Side-chain recognition between a minibinder and a SET domain methyltransferase

The target is a SET domain-containing protein-lysine N-methyltransferase.

Target sequence: MYRIEDQVYAKETGHYGKSLFAKKSFKKDELVFVAFGPIVNQATKYTIPIDYQLKIDPTRPEGNLCKYICHSCEPNLGIRERTLFVAFKDIEKDEEVTVDYAMLGYEYGNELSGEERICHCGRESCRGKLGCYKELLQNLREKYRGYISDYLLKI

Starting minibinder sequence: MTRKERIEKRKELLEGGNYDELIAFLADMKVKRFERVMRKAPNSQEKLDERNEKYEKLDEIDQLKFSIQVNDDDKKDEYLDEIEELLEELD

Modelled complex:
């Protein structure tokens, strides 16, 4: 039986809170976890978009690991359907798992300040900002083909 | 596709042991229901709560699909029956 706690775990990564890490290795395209939580219509810094006006609130129930998924400009996760987090490339046990937020969200509203939109992933190809699909360049849309949430593909 | 045709196809895919194709078939059925549930944006908390009731069923389908894929027990037929029940409830 699938349980998210058999797939990933949360760990403190410094001053800015917890991130998710692989509990075992995953091969490219393997399912890593399923996003879950109540559907809400107001974005917060934790919400996971599944439509233009609908989000998953991963702060509920208590202990929901989904709220710890972090952005990277060089992600190792992608999205299938709207809620499935799959390996975008091979992942080793204990490696941080990350997604490019541009695979999930169309644009930011008031839920993040300008400073909160700054990306500190530290990757060589860092774009300096947390991603959104509206601003995602065509070469990255092609790179992420098959790993972008379905609702974004209907724009 | 009728309910009978869906059940027959999922049995064939399970017996063939190609779980990737089985998961893709189930995903197609779930996505159709998901799109129907999400088609109209809710404009009130009451409509959002109604949407959550249906979404809980969609979420359960995804978890059952994932349980089939990880292949950690002999209950795949049981998971498939539960998925079909949930799909029918969303029709």

Nothing here is measured in a laboratory; the structures and the effect of every change are computed predictions.

The first mutant changes three residues of the binder's third helix: Asp59 to Lys, Lys65 to Asp and Phe66 to Leu. Asp59 grazes the target's Val34, Ala35 and Phe36, Lys65 forms a salt bridge with its Glu81, and Phe66 rests against its Tyr2, Leu31 and Val34. Predicted binding is far weaker than for the starting design, and no reliable pose emerges. Turning a salt bridge into a pair of acids is a plausible cause, though any of the mutations may contribute.

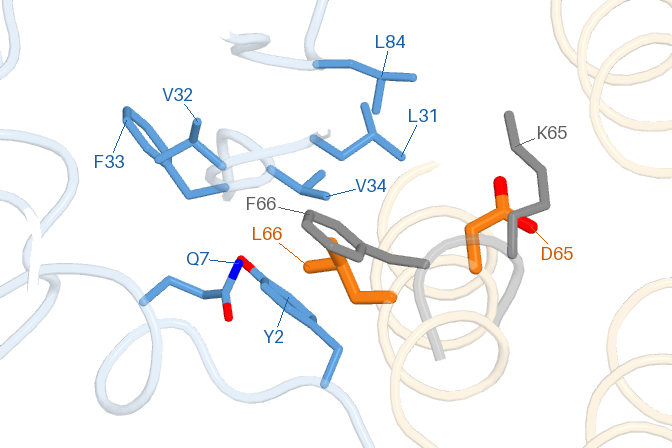
Phe66 to Leu and Lys65 to Asp, laid onto the earlier pose near the target's Tyr2, Leu31 and Val34, with old side chains gray, new ones orange and target residues blue. In every panel, a dashed line is a polar contact in that particular model; a bond that most other predictions lack is treated as absent in the text.

On the same helix, Tyr55 to Phe removes the hydroxyl from a ring lying against the target's Ile39 and Ile56. This mutant outperforms the start in silico and becomes the running best. The ring keeps both neighbors and adds the target's Ile50 and Thr83. A hydroxyl is costly to bury without a partner, which probably explains why this largely nonpolar site prefers Phe.

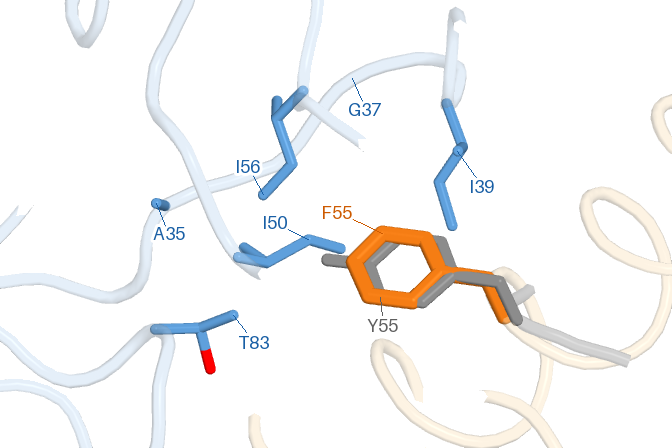
Tyr55 to Phe among the target's Ile39, Ile50, Ile56 and Thr83.

Asp62 to Ala, also in the third helix, removes a carboxylate that sits near the target's acidic Glu81 and hydrogen bonds to its Thr83. Predicted binding is much weaker than for the running best, and the binder finds no convincing placement. In this setting, the polar contact may be worth more than relief from charge repulsion.

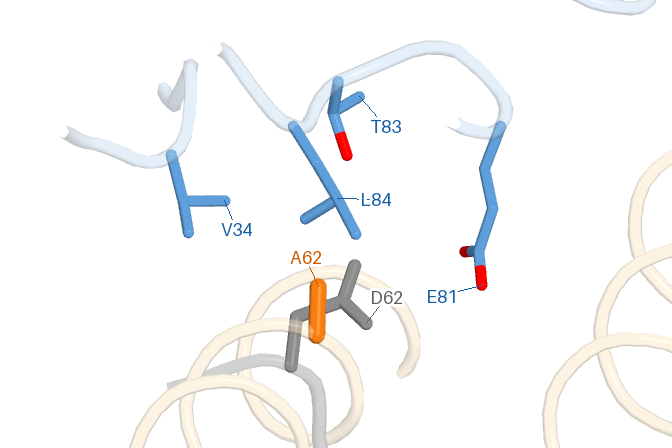
Asp62 to Ala beside the target's Glu81, Thr83 and Leu84.

The next mutant combines Ala27 to Lys, Asp62 to Glu and Tyr79 to Phe. Ala27, in the second helix, brushes the target's Glu81, Asp62 bonds to its Thr83, and Tyr79, in the fourth helix, skims its Met1. The combination underperforms in silico. Lys27 gains a salt bridge with Glu81 and Phe79 settles against Met1, but Glu62 loses the Thr83 bond while remaining near Glu81. The longer acid may keep the repulsion without the compensation, although its effect is not isolated.

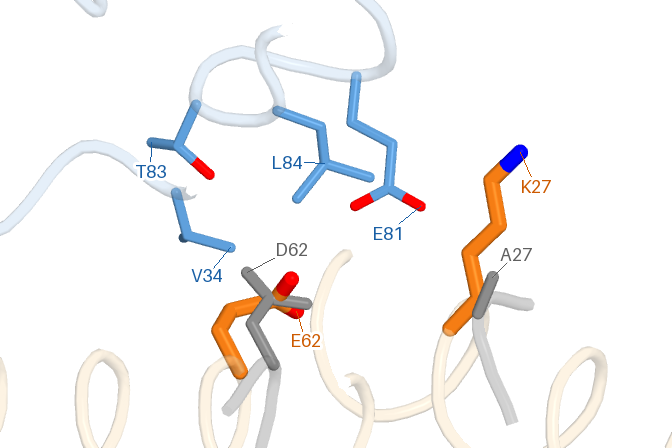
Asp62 to Glu and Ala27 to Lys, with the target's Val34, Glu81 and Thr83.

Glu35 to Phe, in the second helix, comes with two loop mutations, Arg39 to Lys and Asp72 to Thr. None of the old residues has a lasting target contact in the running best. Predicted binding is stronger, and all three mutations are carried forward. Phe35 lies against the target's Arg82, Thr72 and the neighboring Asp73 hydrogen bond to the backbone of its Met1, and Lys39 stays free. Aromatic rings pair well with arginine, so Phe35 may help, but the gain belongs to the set.

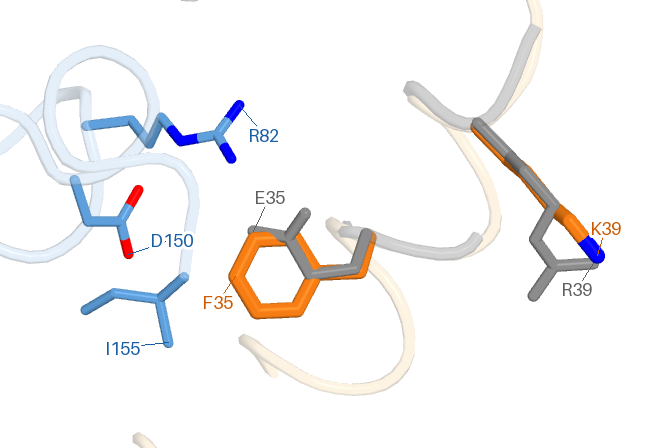
Glu35 to Phe and Arg39 to Lys, with the target's Arg82, Asp150 and Ile155.

Phe35 to Trp enlarges the ring on the target's Arg82. It is joined in the third helix by Arg51 to Tyr and Gln63 to Ser, replacing residues that graze the target's Leu54 and rest on its Tyr2, respectively. The mutant underperforms badly in silico. In a shifted pose, Trp35 adds the target's Ile50 and Tyr51 engages its Gly37 to Ile39 stretch, while Ser63 loses contact and the binder's Phe55 leaves the target's Ile56. The bulkier rings may win their contacts at the expense of the existing fit.

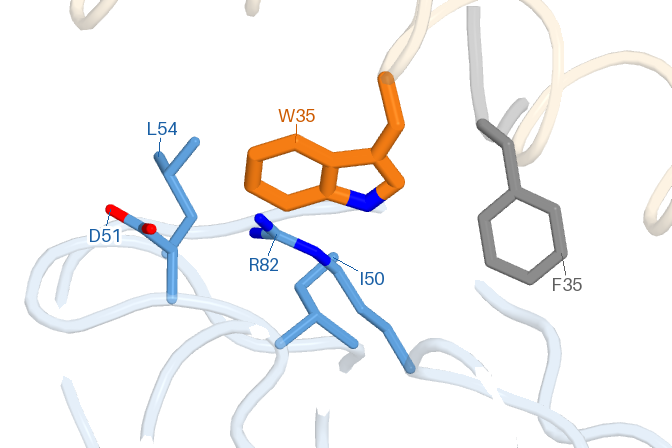
Phe35 to Trp near the target's Ile50 and Arg82, with the old binder laid onto the new pose.

Phe35 to Trp is next paired with Asp62 to Lys and Phe66 to Val. Phe35 touches the target's Arg82, Asp62 lies by its Glu81 and Leu84, and Phe66 spans its Tyr2, Leu31, Val34 and Leu84. Predicted binding is far weaker. Trp35 again reaches Ile50 and Lys62 bonds to the Glu81 backbone, but Val66 retains only Tyr2 and Leu31. The binder's Lys30, Val31 and Phe34 also lose their hold on the target's Glu81 and Arg82, which may outweigh the removal of a repulsive charge.

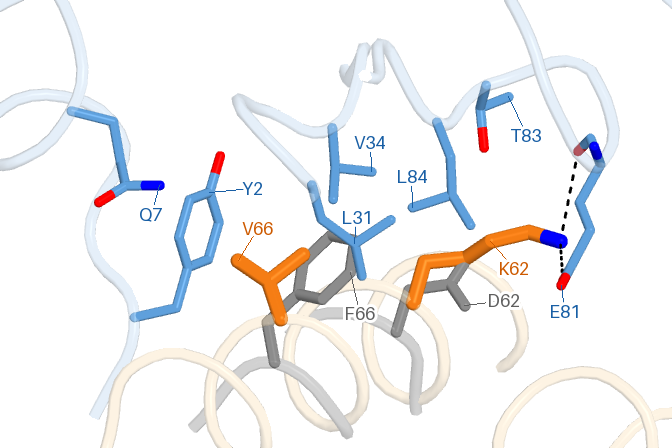
Phe66 to Val and Asp62 to Lys, with the target's Tyr2, Leu31, Glu81 and Leu84.

Another mutant carries Lys30 to Tyr, Phe35 to Trp and Phe66 to Met. Lys30, in the second helix, forms a salt bridge with the target's Glu81, while the two rings cover its Arg82 and the patch around its Leu31. In silico this underperforms by a wide margin, leaving no dependable pose. Losing the salt bridge while reshaping both aromatic contacts may be too disruptive.

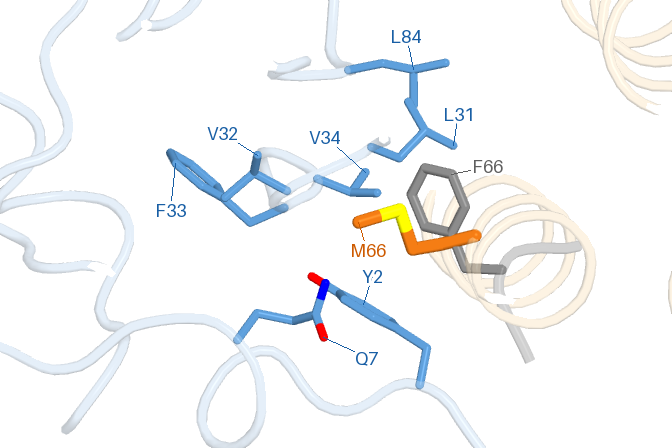
Phe66 to Met near the target's Tyr2, Leu31, Val34 and Leu84.

Asp59 to Asn neutralizes a side chain that only skims the target's Val34, Ala35 and Phe36. Predicted binding is much weaker. Asn59 hydrogen bonds to the Ala35 backbone and touches Phe36, but the binder's Val31, Phe34 and Met38 lose the target's Glu81, Arg82 and Ile50, respectively. The new bond apparently fails to pay for those distant losses.

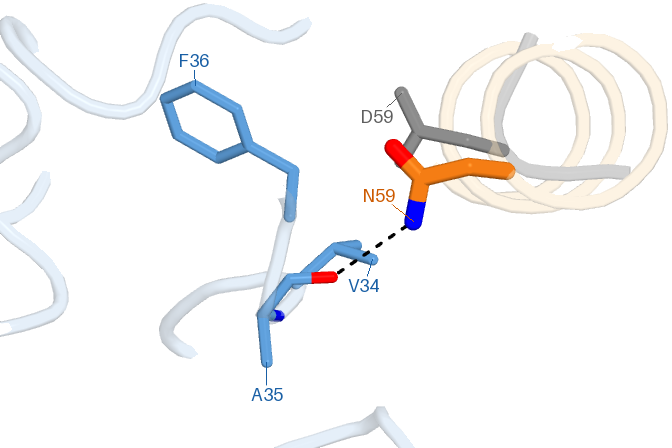
Asp59 to Asn beside the target's Val34, Ala35 and Phe36.

Ala41 to Ile, Phe55 to Leu and Phe66 to His are tried together. Ala41, in a loop, touches the target's Gln53, Phe55 meets its Ile39, Ile56 and Thr83, and Phe66 covers the patch around its Leu31. The mutant falls far below the running best in silico and has no trustworthy pose. Leu may fill the Phe55 site poorly, but the three effects cannot be separated.

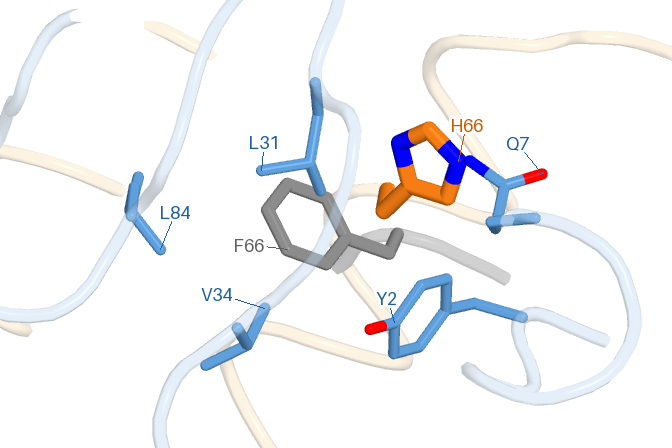
Phe66 to His near the target's Tyr2, Leu31, Val34 and Leu84.

Pro42 to Val replaces a loop residue resting on the target's Leu54. Predicted binding is far weaker. Val42 keeps Leu54, adds the target's Gln53 and bonds through its backbone to the target's Asn41, yet the binder's Val31, Phe34 and Met38 lose contacts. Proline's rigidity may help position the preceding helix.

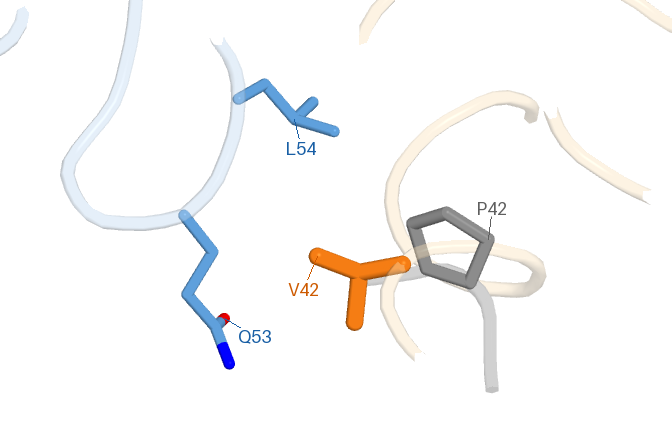
Pro42 to Val beside the target's Gln53 and Leu54.

In the second helix, Phe34 to His alters another ring on the target's Arg82. This mutant underperforms heavily in silico. His34 still touches Arg82, and the modest rearrangements elsewhere do not explain so large a drop. A smaller, more polar ring may simply be a poorer partner for arginine.

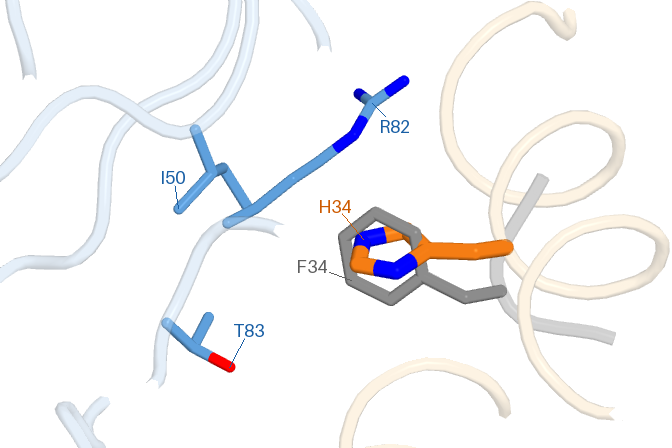
Phe34 to His near the target's Ile50, Arg82 and Thr83.

Leu48 to Ile, Gln63 to Arg and Asp73 to Tyr sample widely separated sites. Leu48 lies on the target's Ile39 and Val40, Gln63 on its Tyr2, and Asp73 bonds to its Met1 backbone. Predicted binding is much weaker, with no settled pose from which to assign a cause.

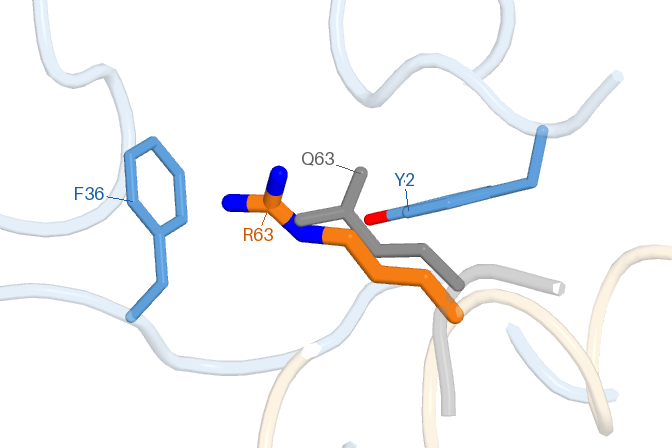
Gln63 to Arg near the target's Tyr2 and Phe36.

Phe66 to Ile puts a branched side chain in place of the ring spanning the target's Tyr2, Leu31, Val34 and Leu84. The mutant underperforms in silico. Ile66 gains the target's Phe33 but loses Leu84, suggesting that hydrophobicity does not substitute for the reach of a ring.

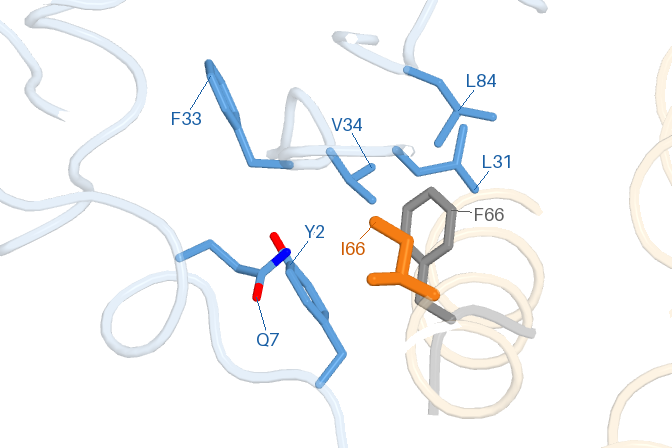
Phe66 to Ile among the target's Leu31, Phe33, Val34 and Leu84.

Asp59 to Asn, Asp62 to Ala and Phe66 to His now come together along one face of the third helix. The old residues respectively skim the target's Val34 to Phe36, sit by its Glu81 and Leu84, and cover the patch around its Leu31. Predicted binding is stronger, making this the running best. The pose shifts: Asn59 bonds to the target's Thr83 and Ala35 backbone, Ala62 nestles against Glu81 and Leu84, and His66 bonds to the target's Asp29 backbone while touching its Leu84 and Val86. The binder's Lys30, Val31 and Phe34 release the target's Glu81 and Arg82, but Phe35 gains its Ile50, Asp51 and Leu54.

Asn59 and Ala62 each fare poorly alone, as does His66 in other company, so the mutations appear interdependent. Asn59 may take over the Thr83 bond that Asp62 can make, letting Ala62 remove the repulsion and permit a new fit.

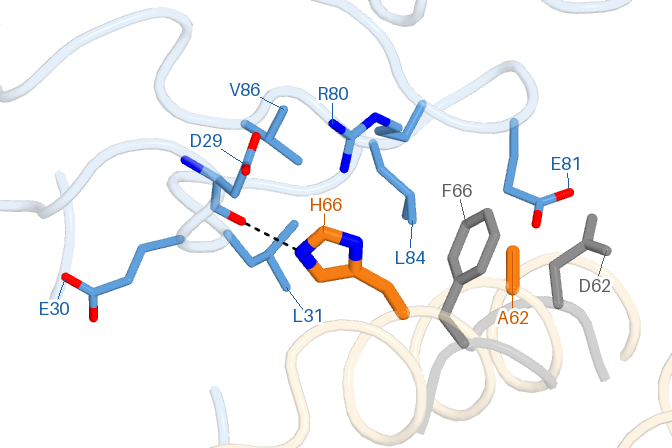
Phe66 to His and Asp62 to Ala near the target's Asp29, Glu81, Leu84 and Val86, with the old binder laid onto the new pose.

This mutant, which also retains Phe35, Lys39, Phe55 and Thr72, is the overall best. It far outperforms the start in silico, and its interface is predicted with confidence.

Final sequence: MTRKERIEKRKELLEGGNYDELIAFLADMKVKRFFRVMKKAPNSQEKLDERNEKFEKLNEIAQLKHSIQVNTDDKKDEYLDEIEELLEELD

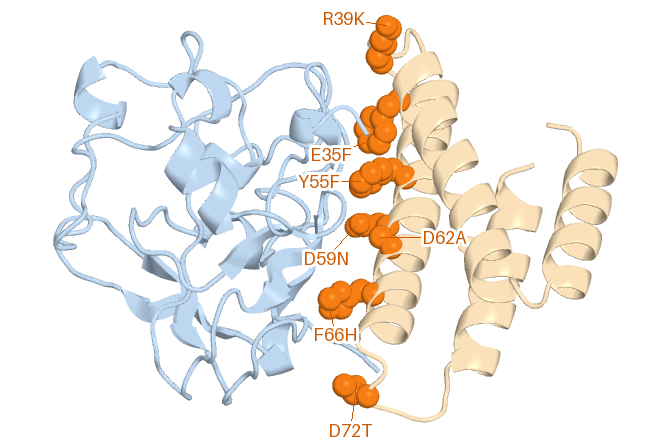
The final complex, with the target pale blue, the binder pale orange and side chains that differ from the start as orange spheres.

The predictions favor two phenylalanines on the binder: Phe55 among the target's Ile39, Ile50 and Ile56, and Phe35 between its Ile50, Leu54 and Arg82. Around the target's Thr83, Leu84 and Asp29, they favor a neutral amide at binder position 59, a small side chain at 62 and a hydrogen-bonding ring at 66, adopted together. In the final model, the binder's Lys65 pairs with the target's Glu81, and its Arg51 and Asn52 bond to the target's Ile39 backbone.

The predictions disfavor Tyr at binder position 55, His at 34, Val at 42, and Asn59 or Ala62 introduced alone. Every mutant with Trp35 or a nonaromatic residue at 66 also underperforms in silico, though only Ile66 is tested by itself. These preferences come mostly from the earlier pose and may depend on how the binder sits.